Side-chain substitutions in a nanobody directed at a putative HNHc nuclease

Target sequence: AQAFNPNKITRPQQKIAHALIRDIDSYTDNEWFIQNTEDDLKIKFCIDRGLPYEQLFSLSNCSKDLATQFISWLVEYCFHYDIPFDGKDLHLVHDMNRKMFLSALHNR

Starting nanobody: QVQLQESGGGLVQAGGSLRLSCAASGSDLRLYDVGWYRQAPGKQRELVAHSFSETMTKYADSVKGRFTISRDNAKNTVYLQMNSLKPEDTAVYYCNAGVPPGSDSENDYWGQGTQVTVSS

Predicted complex (target, then binder):
Amino acid sequence: AQAFNPNKITRPQQKIAHALIRDIDSYTDNEWFIQNTEDDLKIKFCIDRGLPYEQLFSLSNCSKDLATQFISWLVEYCFHYDIPFDGKDLHLVHDMNRKMFLSALHNR
Amino acid sequence: QVQLQESGGGLVQAGGSLRLSCAASGSDLRLYDVGWYRQAPGKQRELVAHSFSETMTKYADSVKGRFTISRDNAKNTVYLQMNSLKPEDTAVYYCNAGVPPGSDSENDYWGQGTQVTVSS
């Protein structure tokens, strides 16, 4: 059940989420551990979406739908602040909306 | 909604210092990613400093080590301390309260700007 659960976060989603968090962490002048960056971003996401954040969801075992929303949010966050990120594996996330890809083409 | 009011700009000689203030009303600045941007004549607006959280901060390379962003939550105010000012720092400085993922910079809150002029 742990290796294959169609309703749970997938390995590609886990890799993409962690890569985005790493890119954001590397962009900032933050000297803390990357787990602090991950937690800060999860809190921001949850607040923005009206979700509880006293007990943060885990990228190792959250729902597939929540992971998709968080990944999309991370990409939007990066575009909003002009944070460079490696988009190589984003095609593996089926729910990425067309607006975010077009925003990348706007040269902003 | 939040309204932002910058102050502290002016004329200063190269090597001098200024402290810009951005006072917020209508909402608590702790709810936002806050930052400072600047725009010189004939140039596009550029990032100066941005505070994404208590621990995540980004400075433009041209100001790193000279400028410091900080907050005073009790006064609902964000500051930009500018030291060792250079003529190329001359610009209108804008306070920004980011609303991620607003995904659209038109949805951020901006102040009216304060002029900083650094003479040789």
């Amino acid at each position: 059940a742990q290796a294959f659960n169609p309703n749970k976060i997938t390995r590609p989603q886990q890799k993409i989420a962690h890569a985005l968090i790493r890119d954001i962490d590397s962009y900032t002048d933050n000297e803390w551990f990357i787990q602090n960056t991950e937690d800060d971003l999860k809190i921001k996401f949850c607040i923005d979406r009206g979700l509880p954040y006293e007990q943060l969801f885990s990228l190792s075992n959250c729902s597939k739908d929540l992971a998709t929303q968080f990944i999309s949010w991370l990409v939007e966050y990066c575009f909003h602040y002009d944070i460079p990120f490696d988009g190589k594996d984003l095609h593996l996330v089926h729910d990425m909306n067309r607006k975010m890809f077009l925003s990348a083409l706007h040269n902003r | 909604q939040v309204q932002l009011q910058e102050s502290g700009g002016g004329l200063v000689q190269a090597g001098g210092s200024l402290r810009l203030s951005c006072a917020a009303s209508g909402s608590d600045l702790r709810l936002y990613d806050v930052g400072w941007y600047r725009q010189a004549p004939g140039k596009q607006r550029e990032l100066v400093a941005h505070s994404f959280s208590e621990t995540m901060t980004k400075y433009a390379d041209s100001v790193k080590g000279r400028f410091t962003i900080s907050r005073d939550n009790a006064k609902n105010t964000v500051y930009l301390q500018m030291n060792s000012l250079k003529p190329e720092d001359t610009a209108v400085y804008y306070c920004n309260a980011g609303v991620p993922p607003g995904s659209d910079s038109e949805n951020d809150y901006w102040g009216q700007g304060t002029q900083v002029t650094v003479s040789s």

The target was a putative HNHc nuclease from Enterococcus malodoratus, possibly a single domain of it. Its binding site comprised helical faces carrying Tyr27, Asp40, Lys44, Trp73, Tyr77, His80 and Tyr81, together with a loop around Asp29. The nanobody approached mainly through CDR2, with further contacts from CDR1 and CDR3. Both chains are numbered sequentially, without an antibody numbering scheme. All structures and binding outcomes were computed, and nothing was measured. Each candidate was made from, and compared with, the working design, the best obtained up to that point.

The first candidate carried arginine in place of Lys58, a CDR2 residue that lay against the target's Tyr27 and hydrogen-bonded to its backbone. This was expected to reduce affinity greatly, and no reliable binding mode emerged. Since the charge was preserved, the broader guanidinium group may have been the difficulty.

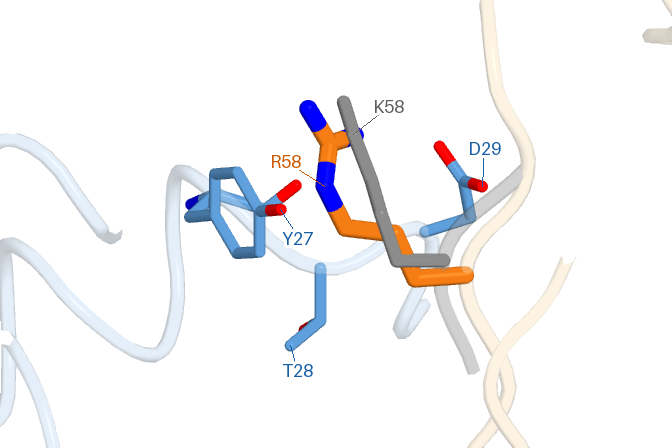
Arginine at position 58, overlaid on the earlier pose near target Tyr27, Thr28 and Asp29, with the old side chain gray, the new one orange and the target blue. In every panel, a dashed line is a polar contact in that particular model; the discussion ignores those that don't recur across predictions.

Next came glycine in place of Ser53, tryptophan in place of Tyr59 and tyrosine in place of Ser103. Ser53 had hydrogen-bonded to target Asp40, Tyr59 had bound target Asp29 through its backbone, and Ser103 in CDR3 had no stable partner. Affinity was expected to fall, and the pose became uncertain. Losing the hydroxyl at 53 was a plausible cause, though not an isolated one.

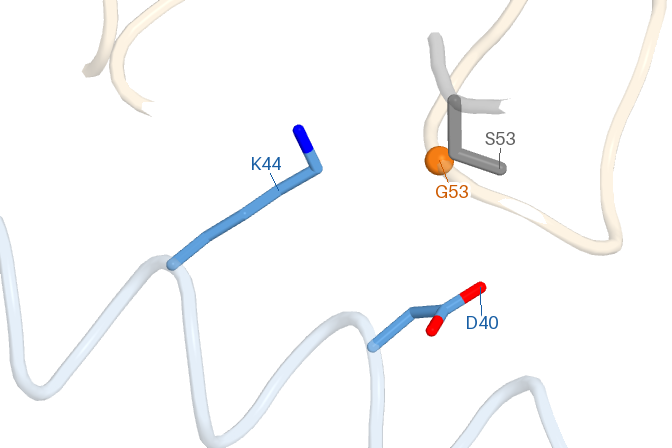
Glycine in place of Ser53, with target Asp40 and Lys44.

Another candidate combined valine in place of Thr55, proline in place of Lys58 and tyrosine in place of Asp108. On the target, these had contacted Trp32 and Asp40, Tyr27, and His80, respectively. The prediction was a large loss of affinity, with no dependable pose. Valine mimics threonine's shape but cannot hydrogen-bond through its side chain, and proline constrains the backbone; either could have contributed.

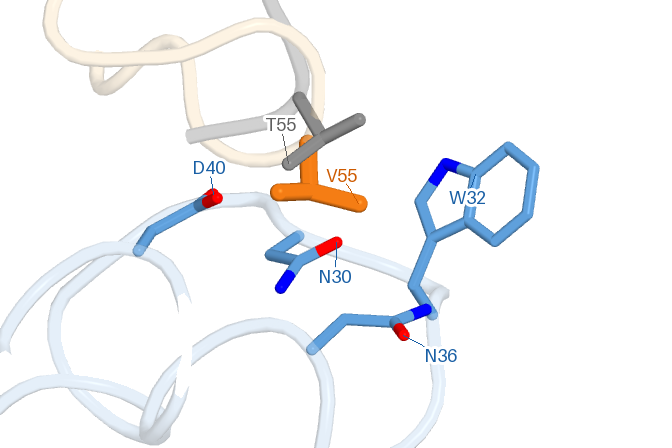
Valine at position 55, overlaid on the earlier pose near target Asn30, Trp32, Asn36 and Asp40.

Both hydroxyls facing target Asp40 were then exchanged, with aspartate in place of Ser53 and isoleucine in place of Thr55, alongside asparagine in place of Asp104, which had no lasting contact. The set was expected to reduce affinity sharply. The nanobody could not be placed with confidence, perhaps because Asp40 had lost two donors and gained a like-charged neighbour.

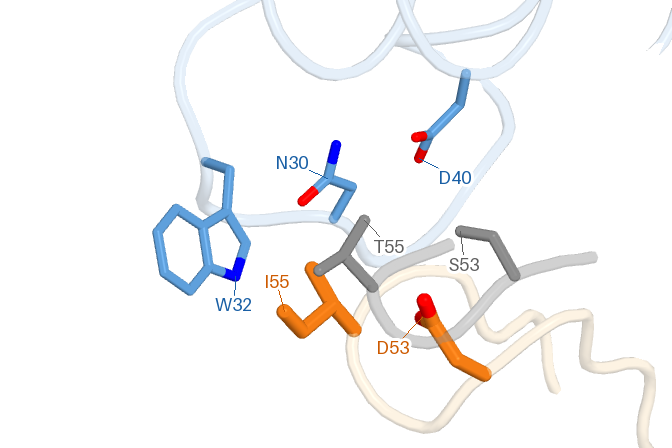
Aspartate at 53 and isoleucine at 55, overlaid on the earlier pose near target Asn30, Trp32 and Asp40.

Glycine in place of Phe52 was tested with isoleucine in place of both Thr57 and Pro100. Phe52 had nestled among target Tyr27, Tyr77 and Tyr81, Thr57 had paired backbones with target Asp29, and Pro100 had grazed target Asp48 and Trp73. Much lower affinity was expected. No convincing complex formed, possibly because removing the ring emptied the aromatic cluster.

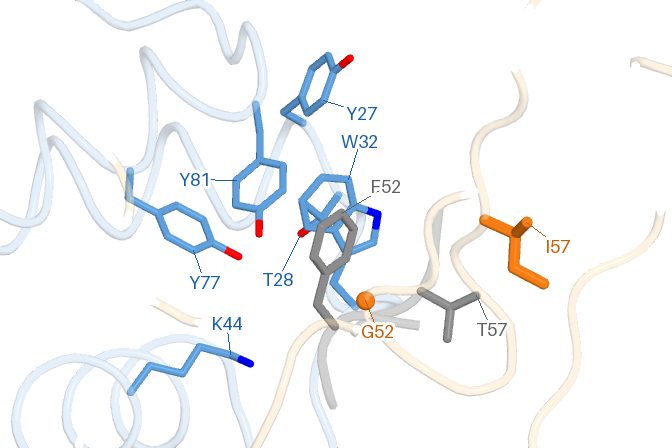
Glycine at 52 and isoleucine at 57, with target Tyr27, Thr28, Trp32, Lys44, Tyr77 and Tyr81.

The following candidate had serine in place of Asp33 and asparagine in place of both Ser103 and Asp108. Asp33, in CDR1, had formed a salt bridge with target Lys44 and hydrogen bonds to Tyr77 and Tyr81. Ser103 had no steady partner, while Asp108 had bonded to target His80. Predicted affinity dropped steeply, and the pose was unresolved. The short, neutral serine probably could not sustain the network around position 33.

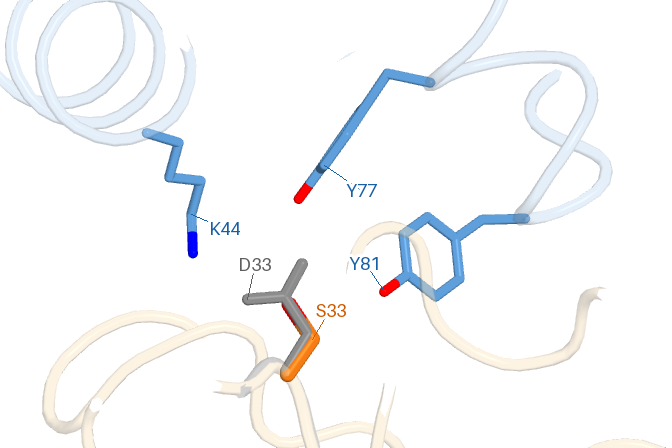
Serine at position 33, overlaid on the earlier pose near target Lys44, Tyr77 and Tyr81.

Leucine in place of both Asp28 and Tyr59 was then combined with aspartate in place of Gly98. Asp28 had made no steady contact, Tyr59 had its backbone bond to target Asp29, and Gly98 in CDR3 had brushed target His80 and Tyr81. Together these were expected to enhance affinity, and the candidate became the working design. Leu28 stayed uninvolved and Leu59 kept the backbone bond. Asp98 bonded to His80 as Asp108 let go, while the nanobody's Leu31 and Met56 gained packing against target Ile47 and Asp40, respectively. The new aspartate may have suited the histidine better, but its contribution was not isolated.

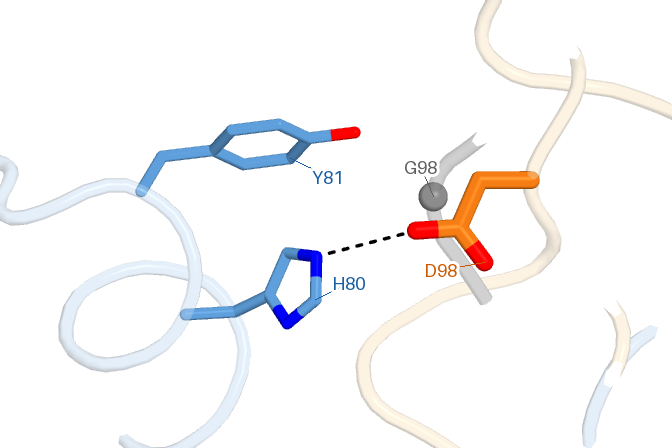
Aspartate in place of Gly98, with target His80 and Tyr81.

Tryptophan in place of Phe52 enlarged a ring that now rested against target Tyr27, Thr28 and Tyr81. This single substitution was expected to reduce affinity severely. No trustworthy pose remained, suggesting that the space was too tight for an indole.

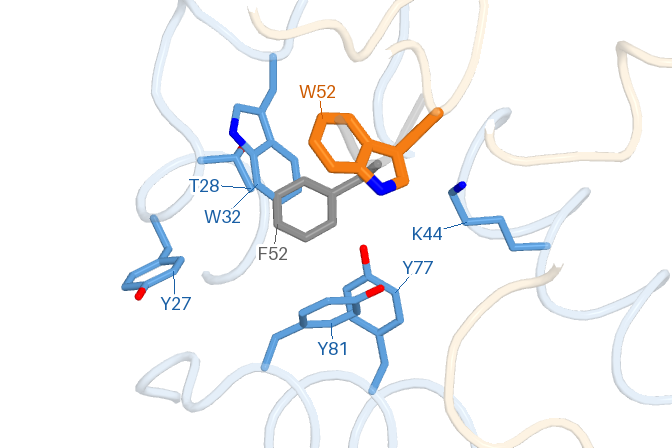
Tryptophan in place of Phe52, with target Tyr27, Thr28, Trp32, Lys44, Tyr77 and Tyr81.

Glycine in place of Pro100 removed a ring that only skimmed target Asp48 and Trp73. Affinity was expected to stay about the same, and proline was retained. The glycine lightly touched target His80 and Tyr81, so one marginal contact had apparently replaced another.

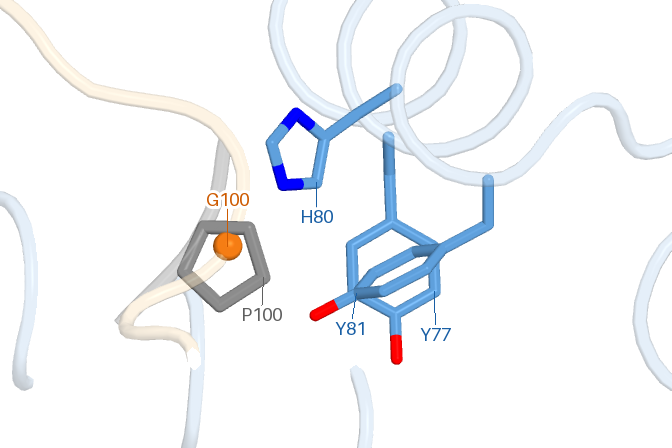
Glycine in place of Pro100, with target Tyr77, His80 and Tyr81.

Histidine in place of Thr57 altered the residue paired with the backbone of target Asp29. No appreciable change in affinity was predicted, and the substitution was not kept. The pairing persisted, as suits a bond that does not involve the side chain.

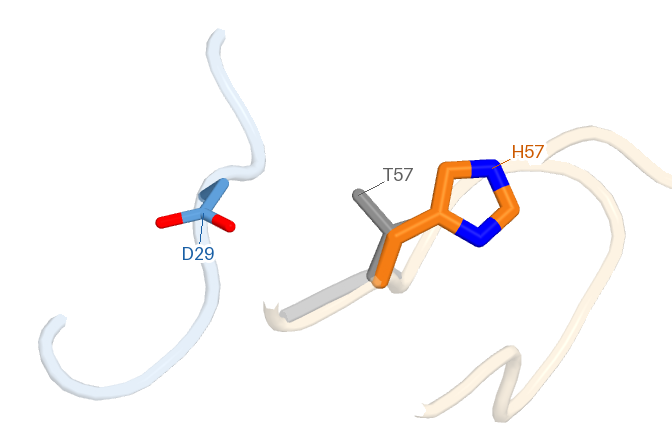
Histidine in place of Thr57, with target Asp29.

A further candidate carried alanine in place of Ser53, tryptophan in place of Thr57 and arginine in place of Lys58, whose target partners had been Asp40, Asp29 and Tyr27, respectively. It was expected to reduce affinity substantially. Ala53 gave up Asp40 for a backbone bond to target Tyr77, and Phe52 lost its backbone bond to target Lys44. Trp57 added contacts with target Asp29 and Asn30, and Arg58 still engaged Tyr27. The missing hydroxyl may have mattered, as may the arginine, which had been unfavourable alone, although its contacts did not show why.

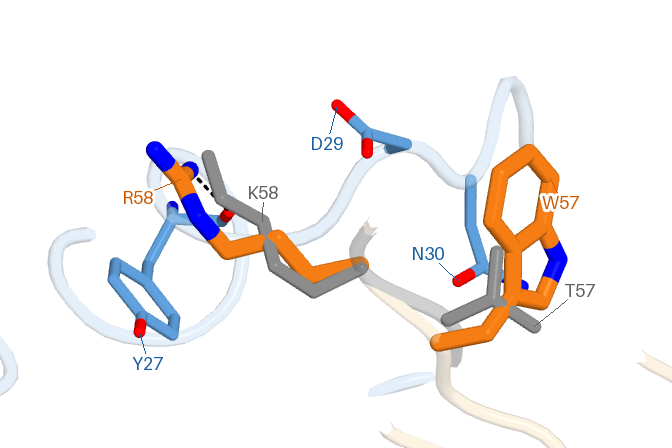
Tryptophan at 57 and arginine at 58, with target Tyr27, Asp29 and Asn30.

Tryptophan in place of Thr57 was also tried with serine in place of Thr55 and asparagine in place of Val99. The threonines had bonded to target Asp29 and Asp40, respectively, and Val99 had no regular partner. An enhancement of affinity was expected, and all three entered the working design. Ser55 kept the Asp40 bond and reached target Asn30 and Trp32. Trp57 preserved the backbone pairing while lying against Asp29 and Asn30, Lys58 gained a salt bridge to Asp29, and Asn99 remained unengaged. Covering more of the loop while retaining both hydroxyls plausibly helped.

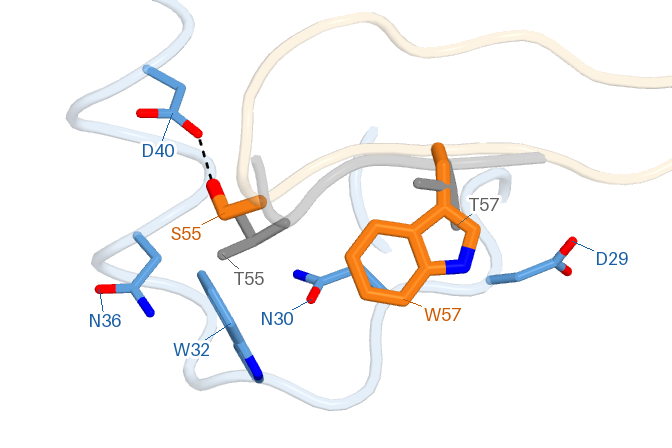
Tryptophan at 57 and serine at 55, with target Asp29, Asn30, Trp32, Asn36 and Asp40.

Glycine in place of Leu31 removed a CDR1 side chain that had leaned on target Ile47. The substitution was expected to enhance affinity and was adopted. Gly31 only brushed target Lys44 and Ile47, but the nanobody's Arg30 now packed against target Ile43. In CDR3, Pro100 shifted from target His80 and Tyr81 to Trp73, and Pro101 exchanged packing on Trp73 for a backbone bond. Less bulk or greater flexibility may have let the loops settle more favourably.

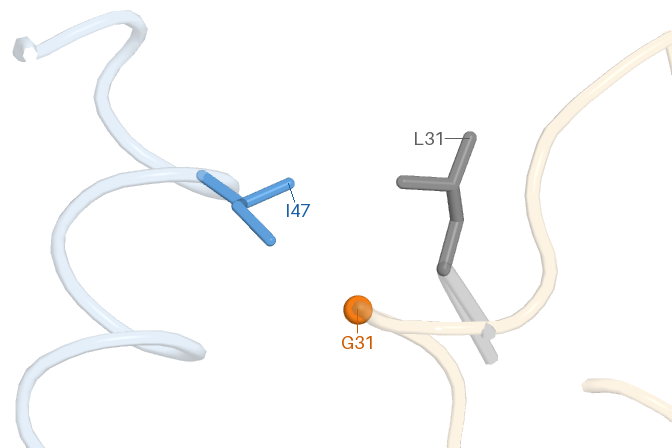
Glycine in place of Leu31, with target Ile47.

The next candidate had glutamate in place of Asp33, leucine in place of Phe52 and threonine in place of Ser55. On the target, Asp33 had bound Lys44, Tyr77 and Tyr81, Phe52 had packed against Tyr27, Thr28 and Tyr81, and Ser55 had bonded to Asp40. A marked reduction in affinity was expected, and no firm pose was found. Threonine had been accommodated at 55 before, so the longer acid or the lost aromatic ring seemed likelier causes.

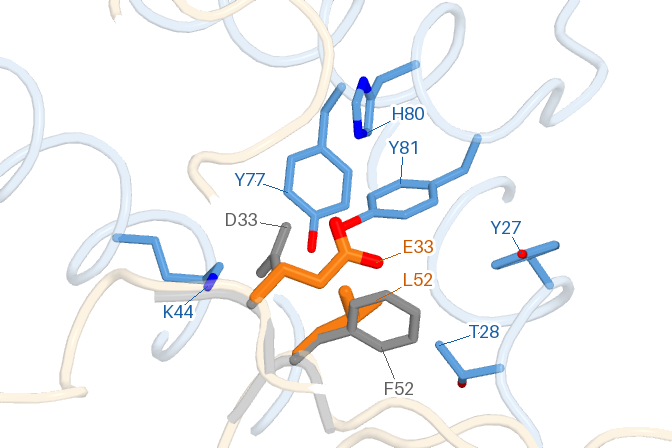
Leucine at 52 and glutamate at 33, overlaid on the earlier pose near target Tyr27, Thr28, Lys44, Tyr77, His80 and Tyr81.

Glutamate in place of Phe52, within the tyrosine cluster, was combined with leucine in place of Tyr32 and lysine in place of Leu59. Tyr32 had grazed target Lys44, and Leu59 had held the backbone bond to target Asp29. These were expected to reduce affinity drastically. The binding mode was again uncertain, conceivably because a carboxylate was a poor occupant of an aromatic pocket.

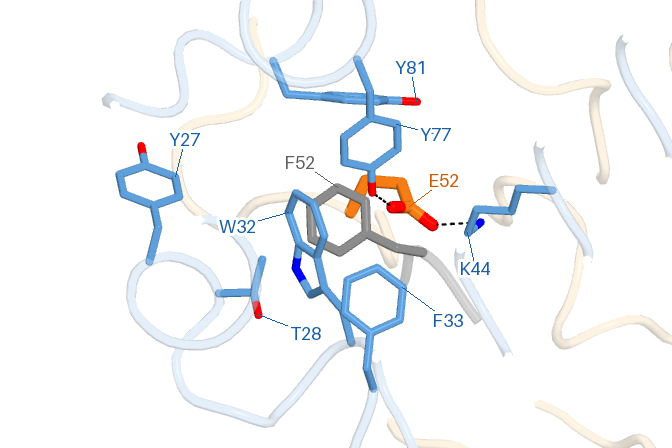
Glutamate in place of Phe52, with target Tyr27, Thr28, Trp32, Phe33, Lys44, Tyr77 and Tyr81.

Asparagine in place of Ser103 changed a residue that by now hydrogen-bonded to target Asp48. Predicted affinity was essentially unaltered, and serine stayed. Asn103 found no stable partner and the nanobody's Pro100 and Pro101 rearranged, suggesting that this part of CDR3 could sit in several comparable ways.

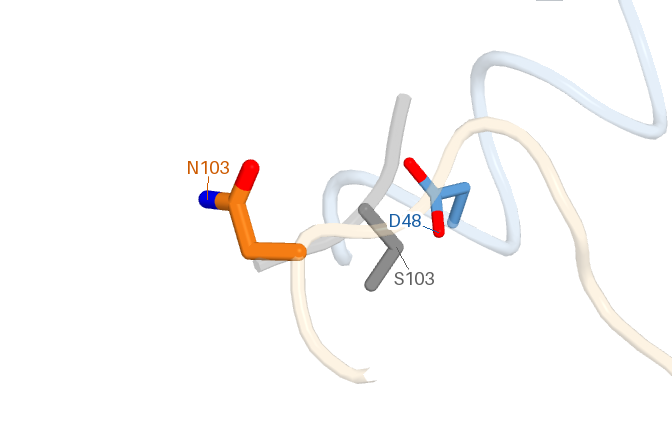
Asparagine in place of Ser103, with target Asp48.

The best design overall was the one that introduced Gly31, and it also carried Leu28, Ser55, Trp57, Leu59, Asp98 and Asn99. Its interface was modelled with confidence, and its expected affinity was far above that of the starting nanobody.

Final nanobody: QVQLQESGGGLVQAGGSLRLSCAASGSLLRGYDVGWYRQAPGKQRELVAHSFSESMWKLADSVKGRFTISRDNAKNTVYLQMNSLKPEDTAVYYCNADNPPGSDSENDYWGQGTQVTVSS

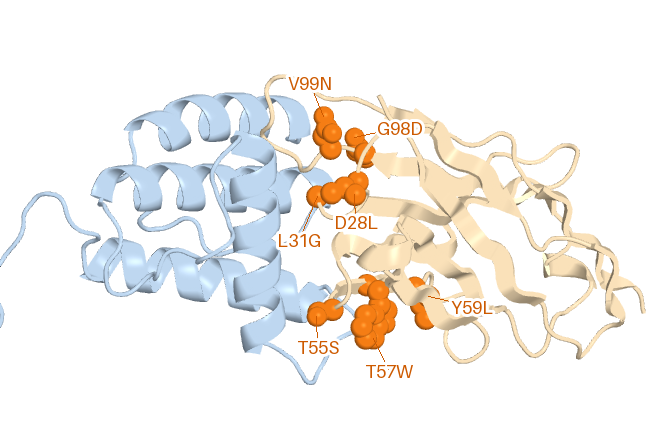
The whole final complex, with the target pale blue, the nanobody pale orange and side chains that differ from the start as orange spheres.

Taken together, the predictions favoured a nanobody with phenylalanine at 52 against target Tyr27 and Tyr81, aspartate at 33 facing target Lys44, Tyr77 and Tyr81, small hydroxyl side chains at 53 and 55 for target Asp40, and lysine at 58 beside target Tyr27. Positions 57 and 59 held the target's Asp29 loop through their backbones and allowed more variety, including tryptophan at 57. Glycine was preferred to leucine at 31, whereas single substitutions at 100 and 103 mattered little. The clearest choices to avoid were tryptophan at 52 and arginine at 58, each unfavourable alone. Evidence from combined substitutions also argued against removing the ring at 52, altering Asp33, or offering target Asp40 an acidic or nonpolar side chain where a hydroxyl had been.